# Antibody variants against a DksA/TraR zinc finger protein

The starting design is an antibody Fv that sits mainly against the helices of its target, a zinc finger DksA/TraR C4-type domain-containing protein from Candidatus Moranbacteria.

Target: METKKLEELKKSLQEEKKDLEENLKKIAKPINIQEGDYETSFEDIGTDKNDSATEVDQYTQNLSVESSLEKKLQNVLDALEKIEKGNYGKCEKCGKDIPLERLVANPSARICMDCS

Starting design: VH: EVQLVESGGGLVQPGGSLKLSCAASGFTFSDEWMNWVRQAPGKGLEWVARIRDEEYGYDTYYADSVKDRFTISRDDSKNTAYLQMNNLKTEDTAVYYCARTRPILPPDSGYWGQGTLVTVSS VL: QTVVTQEPSLTVSPGGTVTLTCGSSTGALTDLHRVNWVQQKPGQAPRGLIGSLGVRLSGTPARFSGSLLGGKAALTLSGVQPEDEAEYYCLLRRIRYSVFGGGTKLTVL

A model of the two together, with the target as the first chain:
Amino acid sequence: METKKLEELKKSLQEEKKDLEENLKKIAKPINIQEGDYETSFEDIGTDKNDSATEVDQYTQNLSVESSLEKKLQNVLDALEKIEKGNYGKCEKCGKDIPLERLVANPSARICMDCS
Amino acid sequence: EVQLVESGGGLVQPGGSLKLSCAASGFTFSDEWMNWVRQAPGKGLEWVARIRDEEYGYDTYYADSVKDRFTISRDDSKNTAYLQMNNLKTEDTAVYYCARTRPILPPDSGYWGQGTLVTVSS
Amino acid sequence: QTVVTQEPSLTVSPGGTVTLTCGSSTGALTDLHRVNWVQQKPGQAPRGLIGSLGVRLSGTPARFSGSLLGGKAALTLSGVQPEDEAEYYCLLRRIRYSVFGGGTKLTVL
């Protein structure tokens, strides 16, 4: 892969990393399980069955979004680590090169089209 | 409530084998990466092994000190992670902790179990 | 082989401020190197203090803060309390491996 193209893909991954981290910070604050900062409001709510069920549903929905964003960020970080080590662009299933057009469309791709 | 309970520790002779278990509850185990961390008596913490979830093909990674001797595995249907330890050495004597660790946001409170003691001695 | 280095010990008076540092043998830490902080009090299991992205974990007092300073990770305690006497580990987290520092023993006198 050309050095110029690799640097373009790296920059795209760094931008995506920043966006995902900012989104995760926004979500993590309301659902931080740390005692005293966030759980105080949950403790007050748990005394009424009806109110507590509604807030558990909101909390559960936020955890699902957090998990999805974390998985996307894991792929971006994995790609950046591969660039650092010099083995970026190899399919994890078959070991062949991932086509450049697939990497341009999705710089964090781990699997070639044939192994998808 | 998140719980991680390590078991399977004990006394074993050098060259022996032991299998540790980490029973998990209070979270969706199949979505998480699992780790083993150890602490030799009077020493610091040492990361030992990691296993990723099914989306990543259950990929495994090891510290150099245990590579080719230890095998991390998981059974998502039992919410349990394992550490198979072979060809044990006296320097493997430690308390072994399991931890779930997302690469970005750590698990709630960073909770660690009480660990399970492995003693490798003649 | 990545080695993560911390001060072996530090002493601080109650109410004082102390900063613990965490450096890597492979060079300056960047935002690609996620660093966590773990506390272990004598006779207890370790517990997380500071997660990635600077998030204080459950039960971590506001006097603890994590930062990246001059290519090293830093844990700053402002207004130190006697119960902060503990061993503190930094954990360099990567996707395929993690490395603990050697630990800093903090004495509060």
């Amino acid at each position: 892969m050309e050095t110029k193209k690799l640097e373009e893909l790296k920059k795209s991954l760094q931008e995506e990393k920043k966006d995902l981290e900012e989104n995760l910070k926004k979500i993590a604050k309301p659902i931080n399980i740390q005692e005293g900062d966030y759980e105080t409001s949950f403790e007050d709510i748990g005394t009424d069955k009806n109110d507590s069920a509604t807030e558990v549903d909101q909390y559960t929905q936020n955890l699902s979004v957090e998990s999805s964003l974390e998985k996307k960020l894991q792929n971006v970080l994995d790609a950046l680590e591969k660039i650092e080590k010099g083995n970026y662009g190899k399919c994890e299933k078959c070991g062949k090169d991932i086509p450049l057009e697939r990497l341009v469309a999705n710089p964090s791709a781990r699997i070639c089209m044939d192994c998808s | 409530e998140v719980q991680l309970v390590e078991s399977g520790g004990g006394l074993v002779q050098p060259g022996g084998s032991l299998k540790l278990s980490c029973a998990a509850s209070g979270f969706t185990f199949s979505d998480e990466w699992m780790n083993w961390v150890r602490q030799a008596p009077g020493k610091g913490l040492e990361w030992v092994a990691r296993i990723r979830d099914e989306e990543y093909g259950y990929d495994t990674y090891y510290a150099d000190s245990v590579k080719d001797r230890f095998t991390i595995s998981r059974d998502d249907s039992k919410n349990t992670a394992y550490l198979q330890m072979n060809n044990l050495k006296t320097e493997d004597t430690a308390v072994y902790y399991c931890a779930r660790t997302r690469p970005i946001l750590p698990p709630d409170s960073g909770y660690w179990g009480q660990g399970t003691l492995v003693t490798v001695s003649s | 082989q990545t080695v993560v280095t911390q001060e072996p010990s530090l002493t601080v008076s109650p109410g004082g401020t102390v900063t613990l540092t965490c450096g890597s043998s492979t060079g300056a830490l960047t935002d690609l190197h996620r660093v966590n902080w773990v506390q272990q009090k004598p006779g207890q299991a370790p517990r997380g203090l500071i997660g990635s992205l600077g998030v204080r974990l459950s039960g971590t007092p506001a006097r603890f803060s994590g930062s990246l300073l001059g290519g090293k990770a830093a844990l700053t305690l402002s207004g130190v309390q006697p119960e902060d006497e503990a061993e503190y580990y930094c954990l360099l987290r990567r996707i395929r491996y993690s490395v603990f520092g050697g630990g800093t023993k903090l004495t509060v006198l």

All structures and outcomes here are model predictions, untested by experiment. Binder residues are marked HC (heavy chain) or LC (light chain) and numbered sequentially along each chain; unmarked residues belong to the target.

HC D31, HC D53 and HC E55 form salt bridges with K71, while the third heavy-chain loop, CDR-H3, lies against A28, E66, E70 and Q74. On the light chain, CDR-L1 meets K17 and L80, CDR-L2 reaches E21, K25 and N32, and the arginines of CDR-L3 pair with D78, E81 and E84.

Each step mutates the current lead, the best design so far, and its mutations are kept only if it ranks higher.

## Step 1

Which way does predicted affinity move with HC D59→S, LC L53→I and LC V55→F?

Prediction: Sharply downward. In the current lead, HC D59 sits near the like-charged E92, LC L53 rests on E21 and K25, and LC V55 grazes N32. The variant cannot be placed reliably, so the cause is unclear.

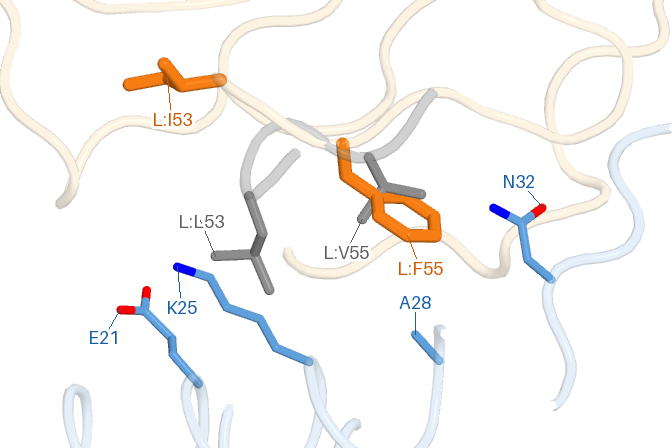
LC V55→F and LC L53→I overlaid on the earlier pose, with old side chains gray, new ones orange, and target E21, K25, A28 and N32 blue. Dashes in these pictures mark polar contacts in a single prediction; the text follows the consensus of the predictions, so the two can differ.

## Step 2

Is modelled binding diminished in the HC I104→V variant?

Prediction: No, it is essentially undiminished. This CDR-H3 isoleucine brushes L24, E70 and L73, and valine settles against L73. The smaller hydrophobic side chain apparently serves about equally well.

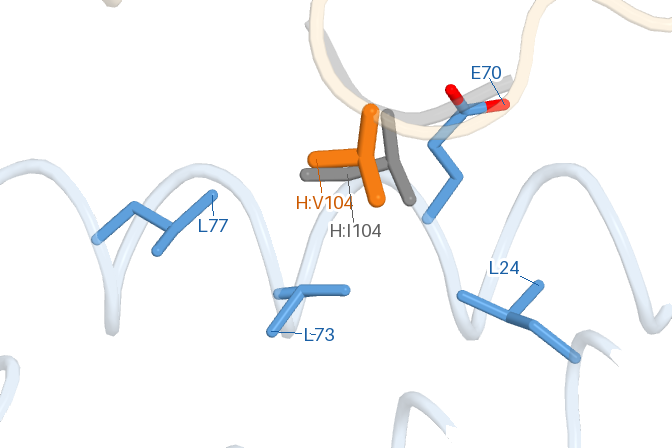
HC I104→V beside L24, E70, L73 and L77.

## Step 3

What binding outcome is expected from LC R34→W and LC L57→T?

Prediction: Likely comparable to the current lead. Tryptophan extends CDR-L1 packing from L77 to L73 and Q74, while LC position 57 stays out of steady contact. The pose shifts and salt bridges to K71 and E84 are lost, perhaps cancelling the added packing.

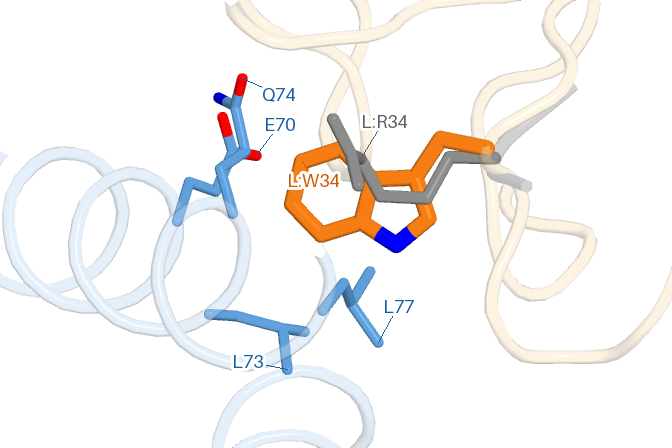
LC R34→W near E70, L73, Q74 and L77, with the old binder overlaid on the new pose.

## Step 4

Where does predicted affinity go with LC L57→I?

Prediction: Nowhere much; it stays put. The pose shifts, but neither isomer holds a contact with the target from this CDR-L2 position.

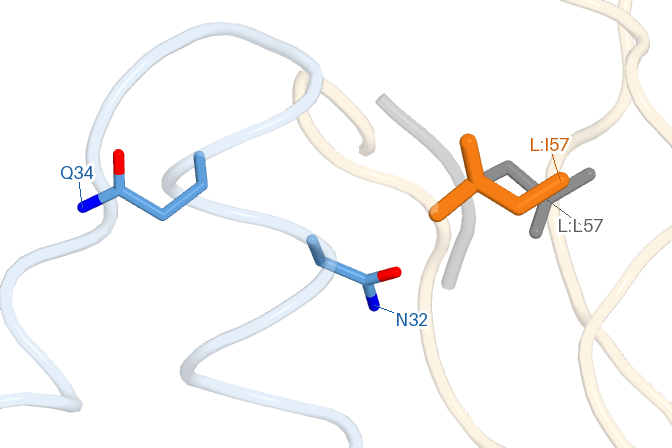
LC L57→I with N32 and Q34.

## Step 5

Do LC L53→G, LC R56→S and LC R96→L diminish computed binding?

Prediction: Yes, greatly. The original residues supply, respectively, packing against E21 and K25, a backbone hydrogen bond to N32, and salt bridges to D78 and E81. No dependable pose emerges, though losing both packing and charge pairing is a plausible cause.

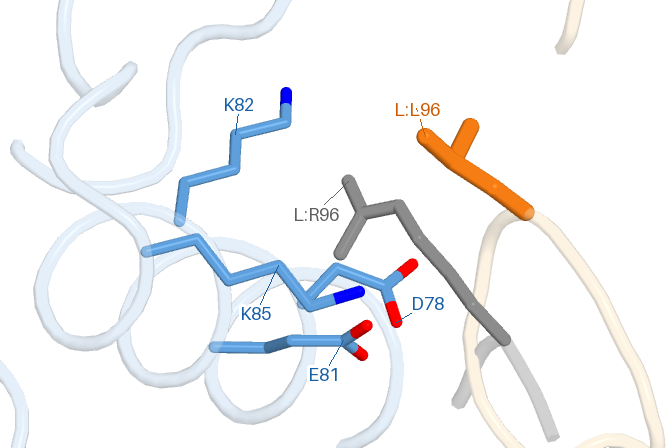
LC R96→L beside D78, E81, K82 and K85.

## Step 6

How is binding expected to fare with HC E55→D and HC D108→F?

Prediction: Likely impaired. HC E55 in CDR-H2 pairs with K71 and makes a backbone hydrogen bond to R110; HC D108 has no lasting target contact. A shorter acid might reach K71 less easily, but the variant's placement is too uncertain to tell.

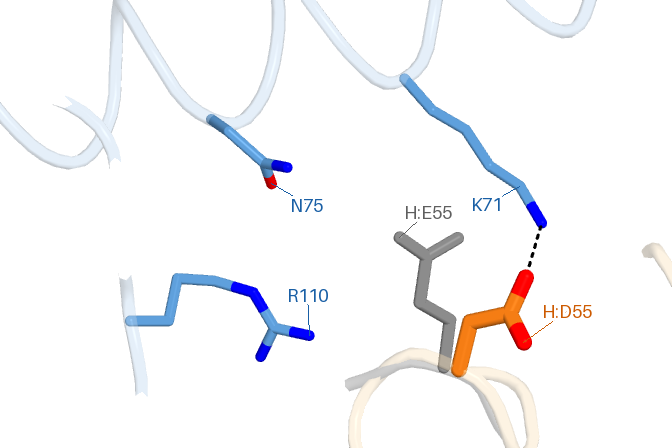
HC E55→D near K71, N75 and R110.

## Step 7

In which direction do LC H33→K and LC L57→N move predicted affinity?

Prediction: Steeply downward. Neither original residue steadily engages the target, and the variant has no trustworthy pose, so contacts do not explain the drop.

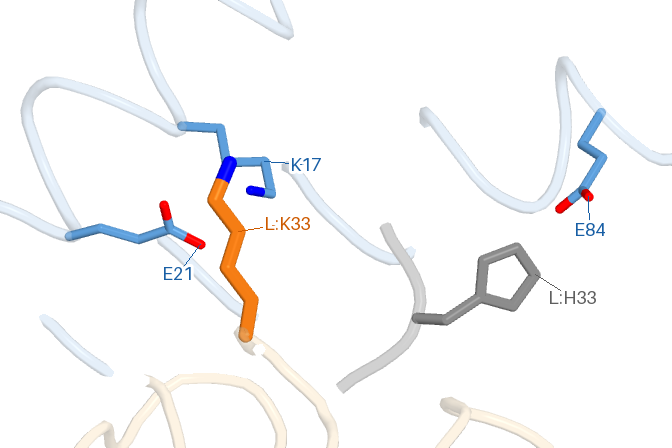
LC H33→K overlaid on the earlier pose, with K17, E21 and E84.

## Step 8

Is modelled binding weakened by HC I104→L, LC D31→T and LC S58→G?

Prediction: No, it is about the same. HC L104 rests on L24 and A28, where isoleucine made only light contacts. LC T31 keeps the backbone hydrogen bond to K17 but gives up the salt bridge, and LC position 58 remains peripheral. Gain and loss may balance.

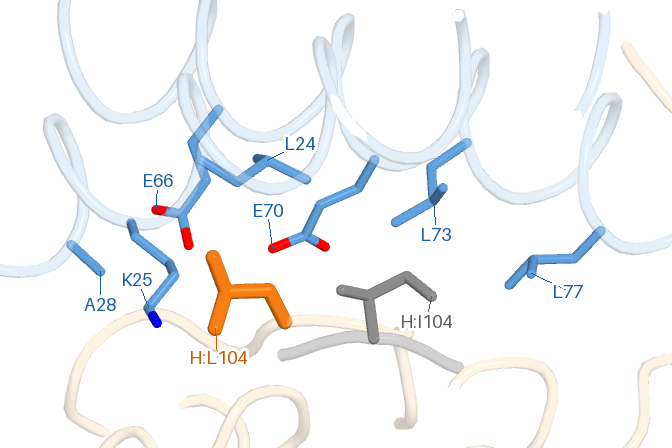
HC I104→L among L24, A28, E70 and L73.

## Step 9

What is the expected effect on binding of HC R52→E and LC L57→A?

Prediction: Likely much improved, and this becomes the current lead. HC R52 in CDR-H2 skims D78 and E92, glutamate only skims Q74, and LC position 57 still has no steady partner.

In the shifted pose, HC E55 and HC Y56 lean on K71 and LC R34 hydrogen-bonds to Q74, while a K71 salt bridge and hydrogen bonds to N75 and R110 disappear. The benefit may come from this reseating, and neither mutation can be credited alone.

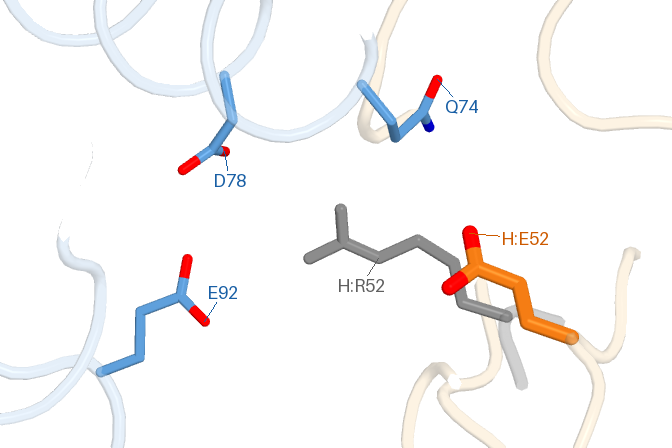
HC R52→E with Q74, D78 and E92.

## Step 10

Which way does computed affinity move with HC L105→G and LC L32→W?

Prediction: Far downward. HC L105 covers L24, A28, E66 and E70, and LC L32 lies against K17 and L80. Glycine removes a packing side chain and tryptophan may crowd its site, but there is no reliable pose to check either idea.

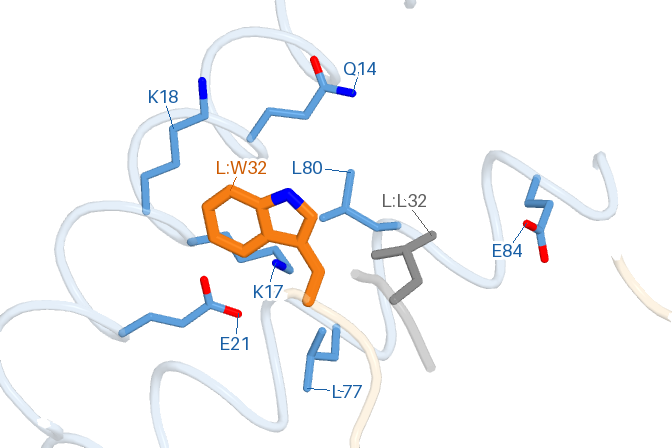
LC L32→W overlaid on the earlier pose, near Q14, K17, L77 and L80.

## Step 11

Is predicted binding diminished in the LC L32→D variant?

Prediction: No; it is enhanced, and the mutation joins the current lead. This CDR-L1 position trades packing against K17 and L80 for a salt bridge with K17 and a hydrogen bond to Q14, suggesting that an acid suits this polar patch. The pose also shifts, restoring the hydrogen bond from HC Y56 to N75.

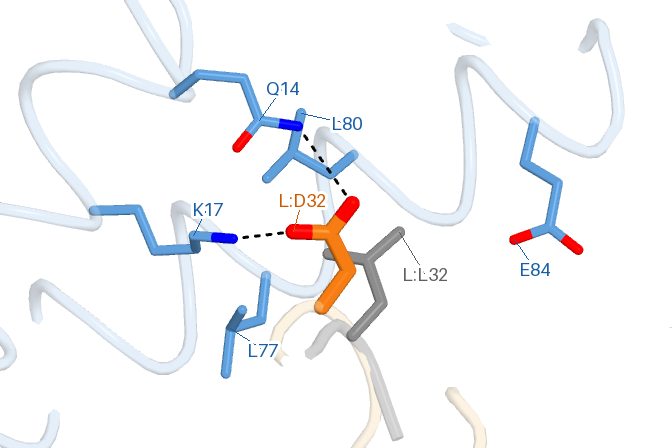
LC L32→D beside Q14, K17 and L80.

## Step 12

What binding outcome is expected from HC P103→L?

Prediction: Likely impaired relative to the current lead. This CDR-H3 proline rests on E70 and Q74; leucine rests on E70 and L73 and adds a backbone hydrogen bond to E70. However, the binder shifts, HC E55 loses its K71 salt bridge, and HC Y56 loses contacts with Q74 and N75. Those losses may outweigh the local gain.

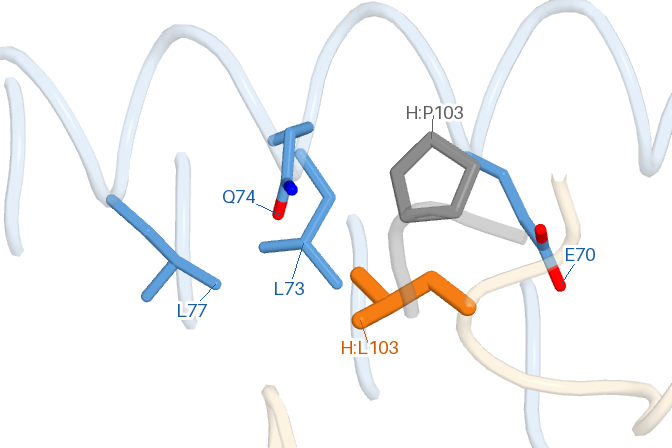
HC P103→L among E70, L73, Q74 and L77.

## Step 13

Where does predicted affinity go with HC D53→W and LC D32→L?

Prediction: Sharply downward. Tryptophan forfeits the salt bridge from CDR-H2 to K71 and finds no steady replacement. Leucine returns to packing against K17 and L80, undoing step 11. Each mutation removes an acid paired with a lysine, so both plausibly contribute.

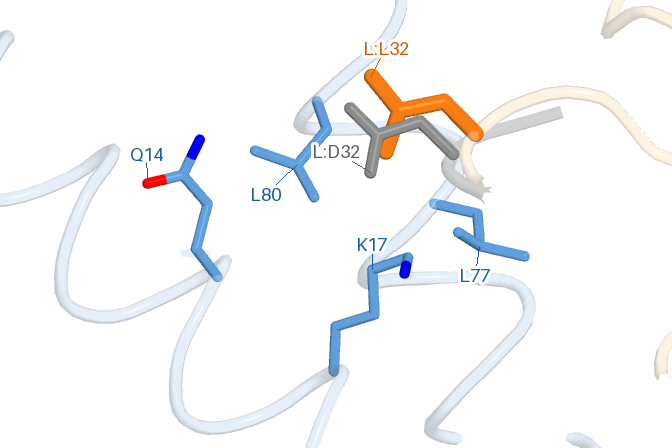
LC D32→L near Q14, K17, L77 and L80.

## Step 14

Do HC P103→L, LC V55→I and LC I95→R diminish modelled binding?

Prediction: Yes, they do. HC L103 again reaches L73, and LC I55 firms up a slight contact with A28. In CDR-L3, isoleucine's packing on D78, E81 and K82 gives way to an arginine that bonds with D78 and N75 but approaches the positive R110. The HC E55 and HC Y56 losses of step 12 recur, so repulsion need not be the cause.

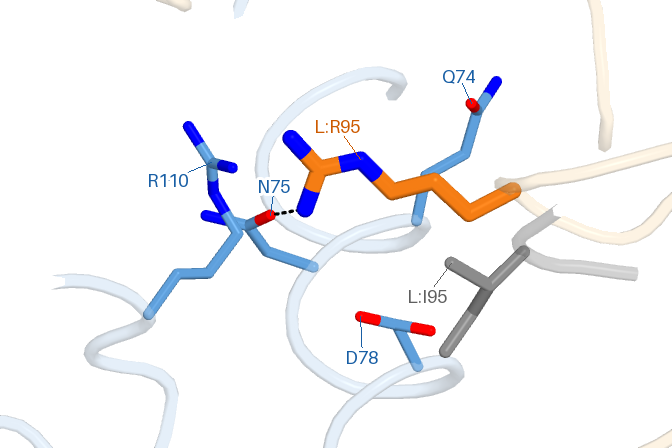
LC I95→R with Q74, N75, D78 and R110, the old binder overlaid on the new pose.

## Step 15

How is binding expected to fare with LC D32→P?

Prediction: Likely severely impaired. The bonds to Q14 and K17 vanish, and proline makes no steady contact. It supplies neither aspartate's charge nor leucine's packing, and its ring may also constrain the loop.

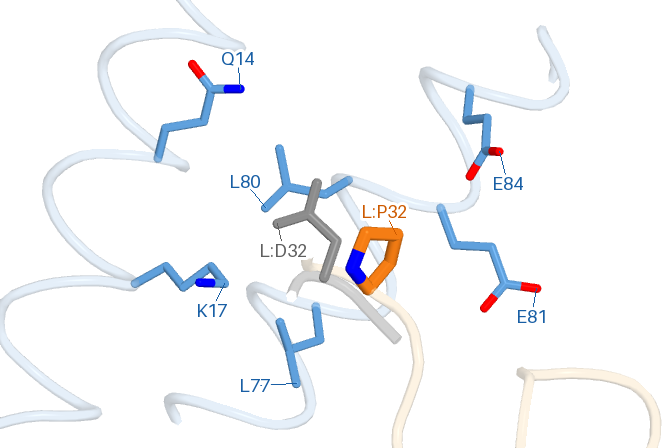
LC D32→P near Q14, K17 and L80.

## Step 16

In which direction do HC Y56→D, LC D31→Y and LC I95→R move computed affinity?

Prediction: Far downward. HC Y56 engages K71, Q74, N75 and R110, whereas aspartate makes only glancing contacts. LC Y31 loses the K17 salt bridge, and LC R95 again leaves E81 and sits near R110. The pose shifts, and the damage may be shared.

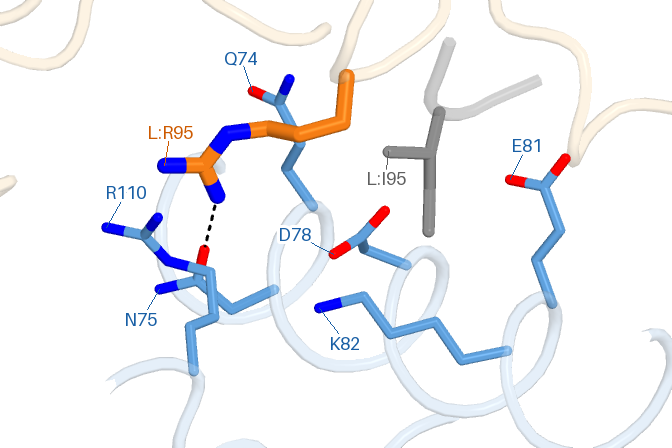
LC I95→R among Q74, N75, D78, E81 and R110.

## Step 17

Is predicted binding diminished with HC E52→R, HC P103→L and LC R96→D?

Prediction: No; it is enhanced, and all three are kept. Where glutamate has no steady partner, the restored HC R52 pairs with D78 and E92, despite nearby R110. HC L103 extends proline's packing on E70 and Q74 to L73 and L77. LC R96 has by now lost its contacts, and aspartate just brushes K85. Since HC P103→L alone ranks lower, the gain seems to depend on one or both accompanying mutations.

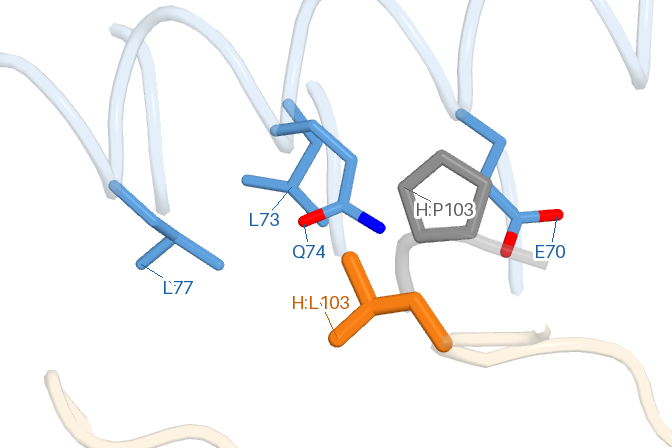
HC P103→L with E70, L73, Q74 and L77, the old binder overlaid on the new pose.

## Which design ranks highest?

The step 17 variant ranks highest, far above the start, and its interface is predicted with confidence. It differs from the start by HC P103→L, LC L32→D, LC L57→A and LC R96→D.

Final design: VH: EVQLVESGGGLVQPGGSLKLSCAASGFTFSDEWMNWVRQAPGKGLEWVARIRDEEYGYDTYYADSVKDRFTISRDDSKNTAYLQMNNLKTEDTAVYYCARTRLILPPDSGYWGQGTLVTVSS VL: QTVVTQEPSLTVSPGGTVTLTCGSSTGALTDDHRVNWVQQKPGQAPRGLIGSLGVRASGTPARFSGSLLGGKAALTLSGVQPEDEAEYYCLLRRIDYSVFGGGTKLTVL

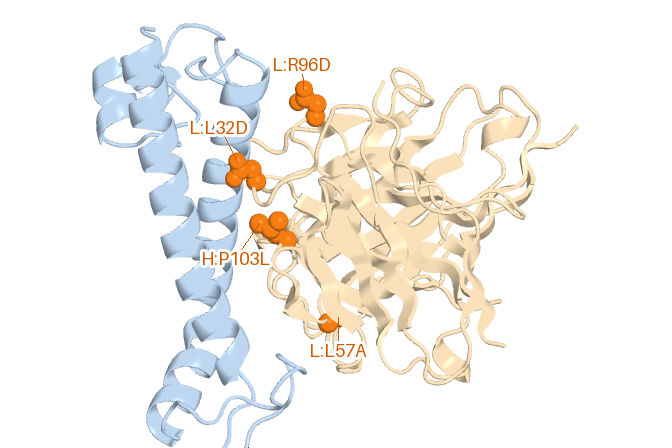
The final complex, with the target pale blue, the binder pale orange and side chains that differ from the start as orange spheres.

## What does this target want from a binder?

The predictions favor acids facing the target's lysines: HC D53 at K71, and LC D31 and LC D32 at K17. The clearest evidence is at LC position 32, where aspartate outranks both leucine and proline. The target's acids are met by arginines, with HC R102 at E66 and E70, and HC R52, LC R34 and LC R94 around D78, E81, E84 and E92. Not all are essential, since designs with HC E52 or LC W34 also hold up.

For packing, the models favor aliphatic side chains at HC positions 103 to 105 over L24, A28, L73 and L77, although leucine at HC position 103 depends on context. The aromatic HC W33 and HC Y56 cover Q74, N75 and R110, while LC L53 and LC I95 lie along charged side chains. HC position 104 tolerates valine or leucine.

The predictions argue against proline at LC position 32 and, less certainly because the mutations come in groups, against glycine at packing positions, replacing HC D53 or HC Y56, and arginine at LC position 95. Added local contacts are best judged alongside what the rest of the interface loses.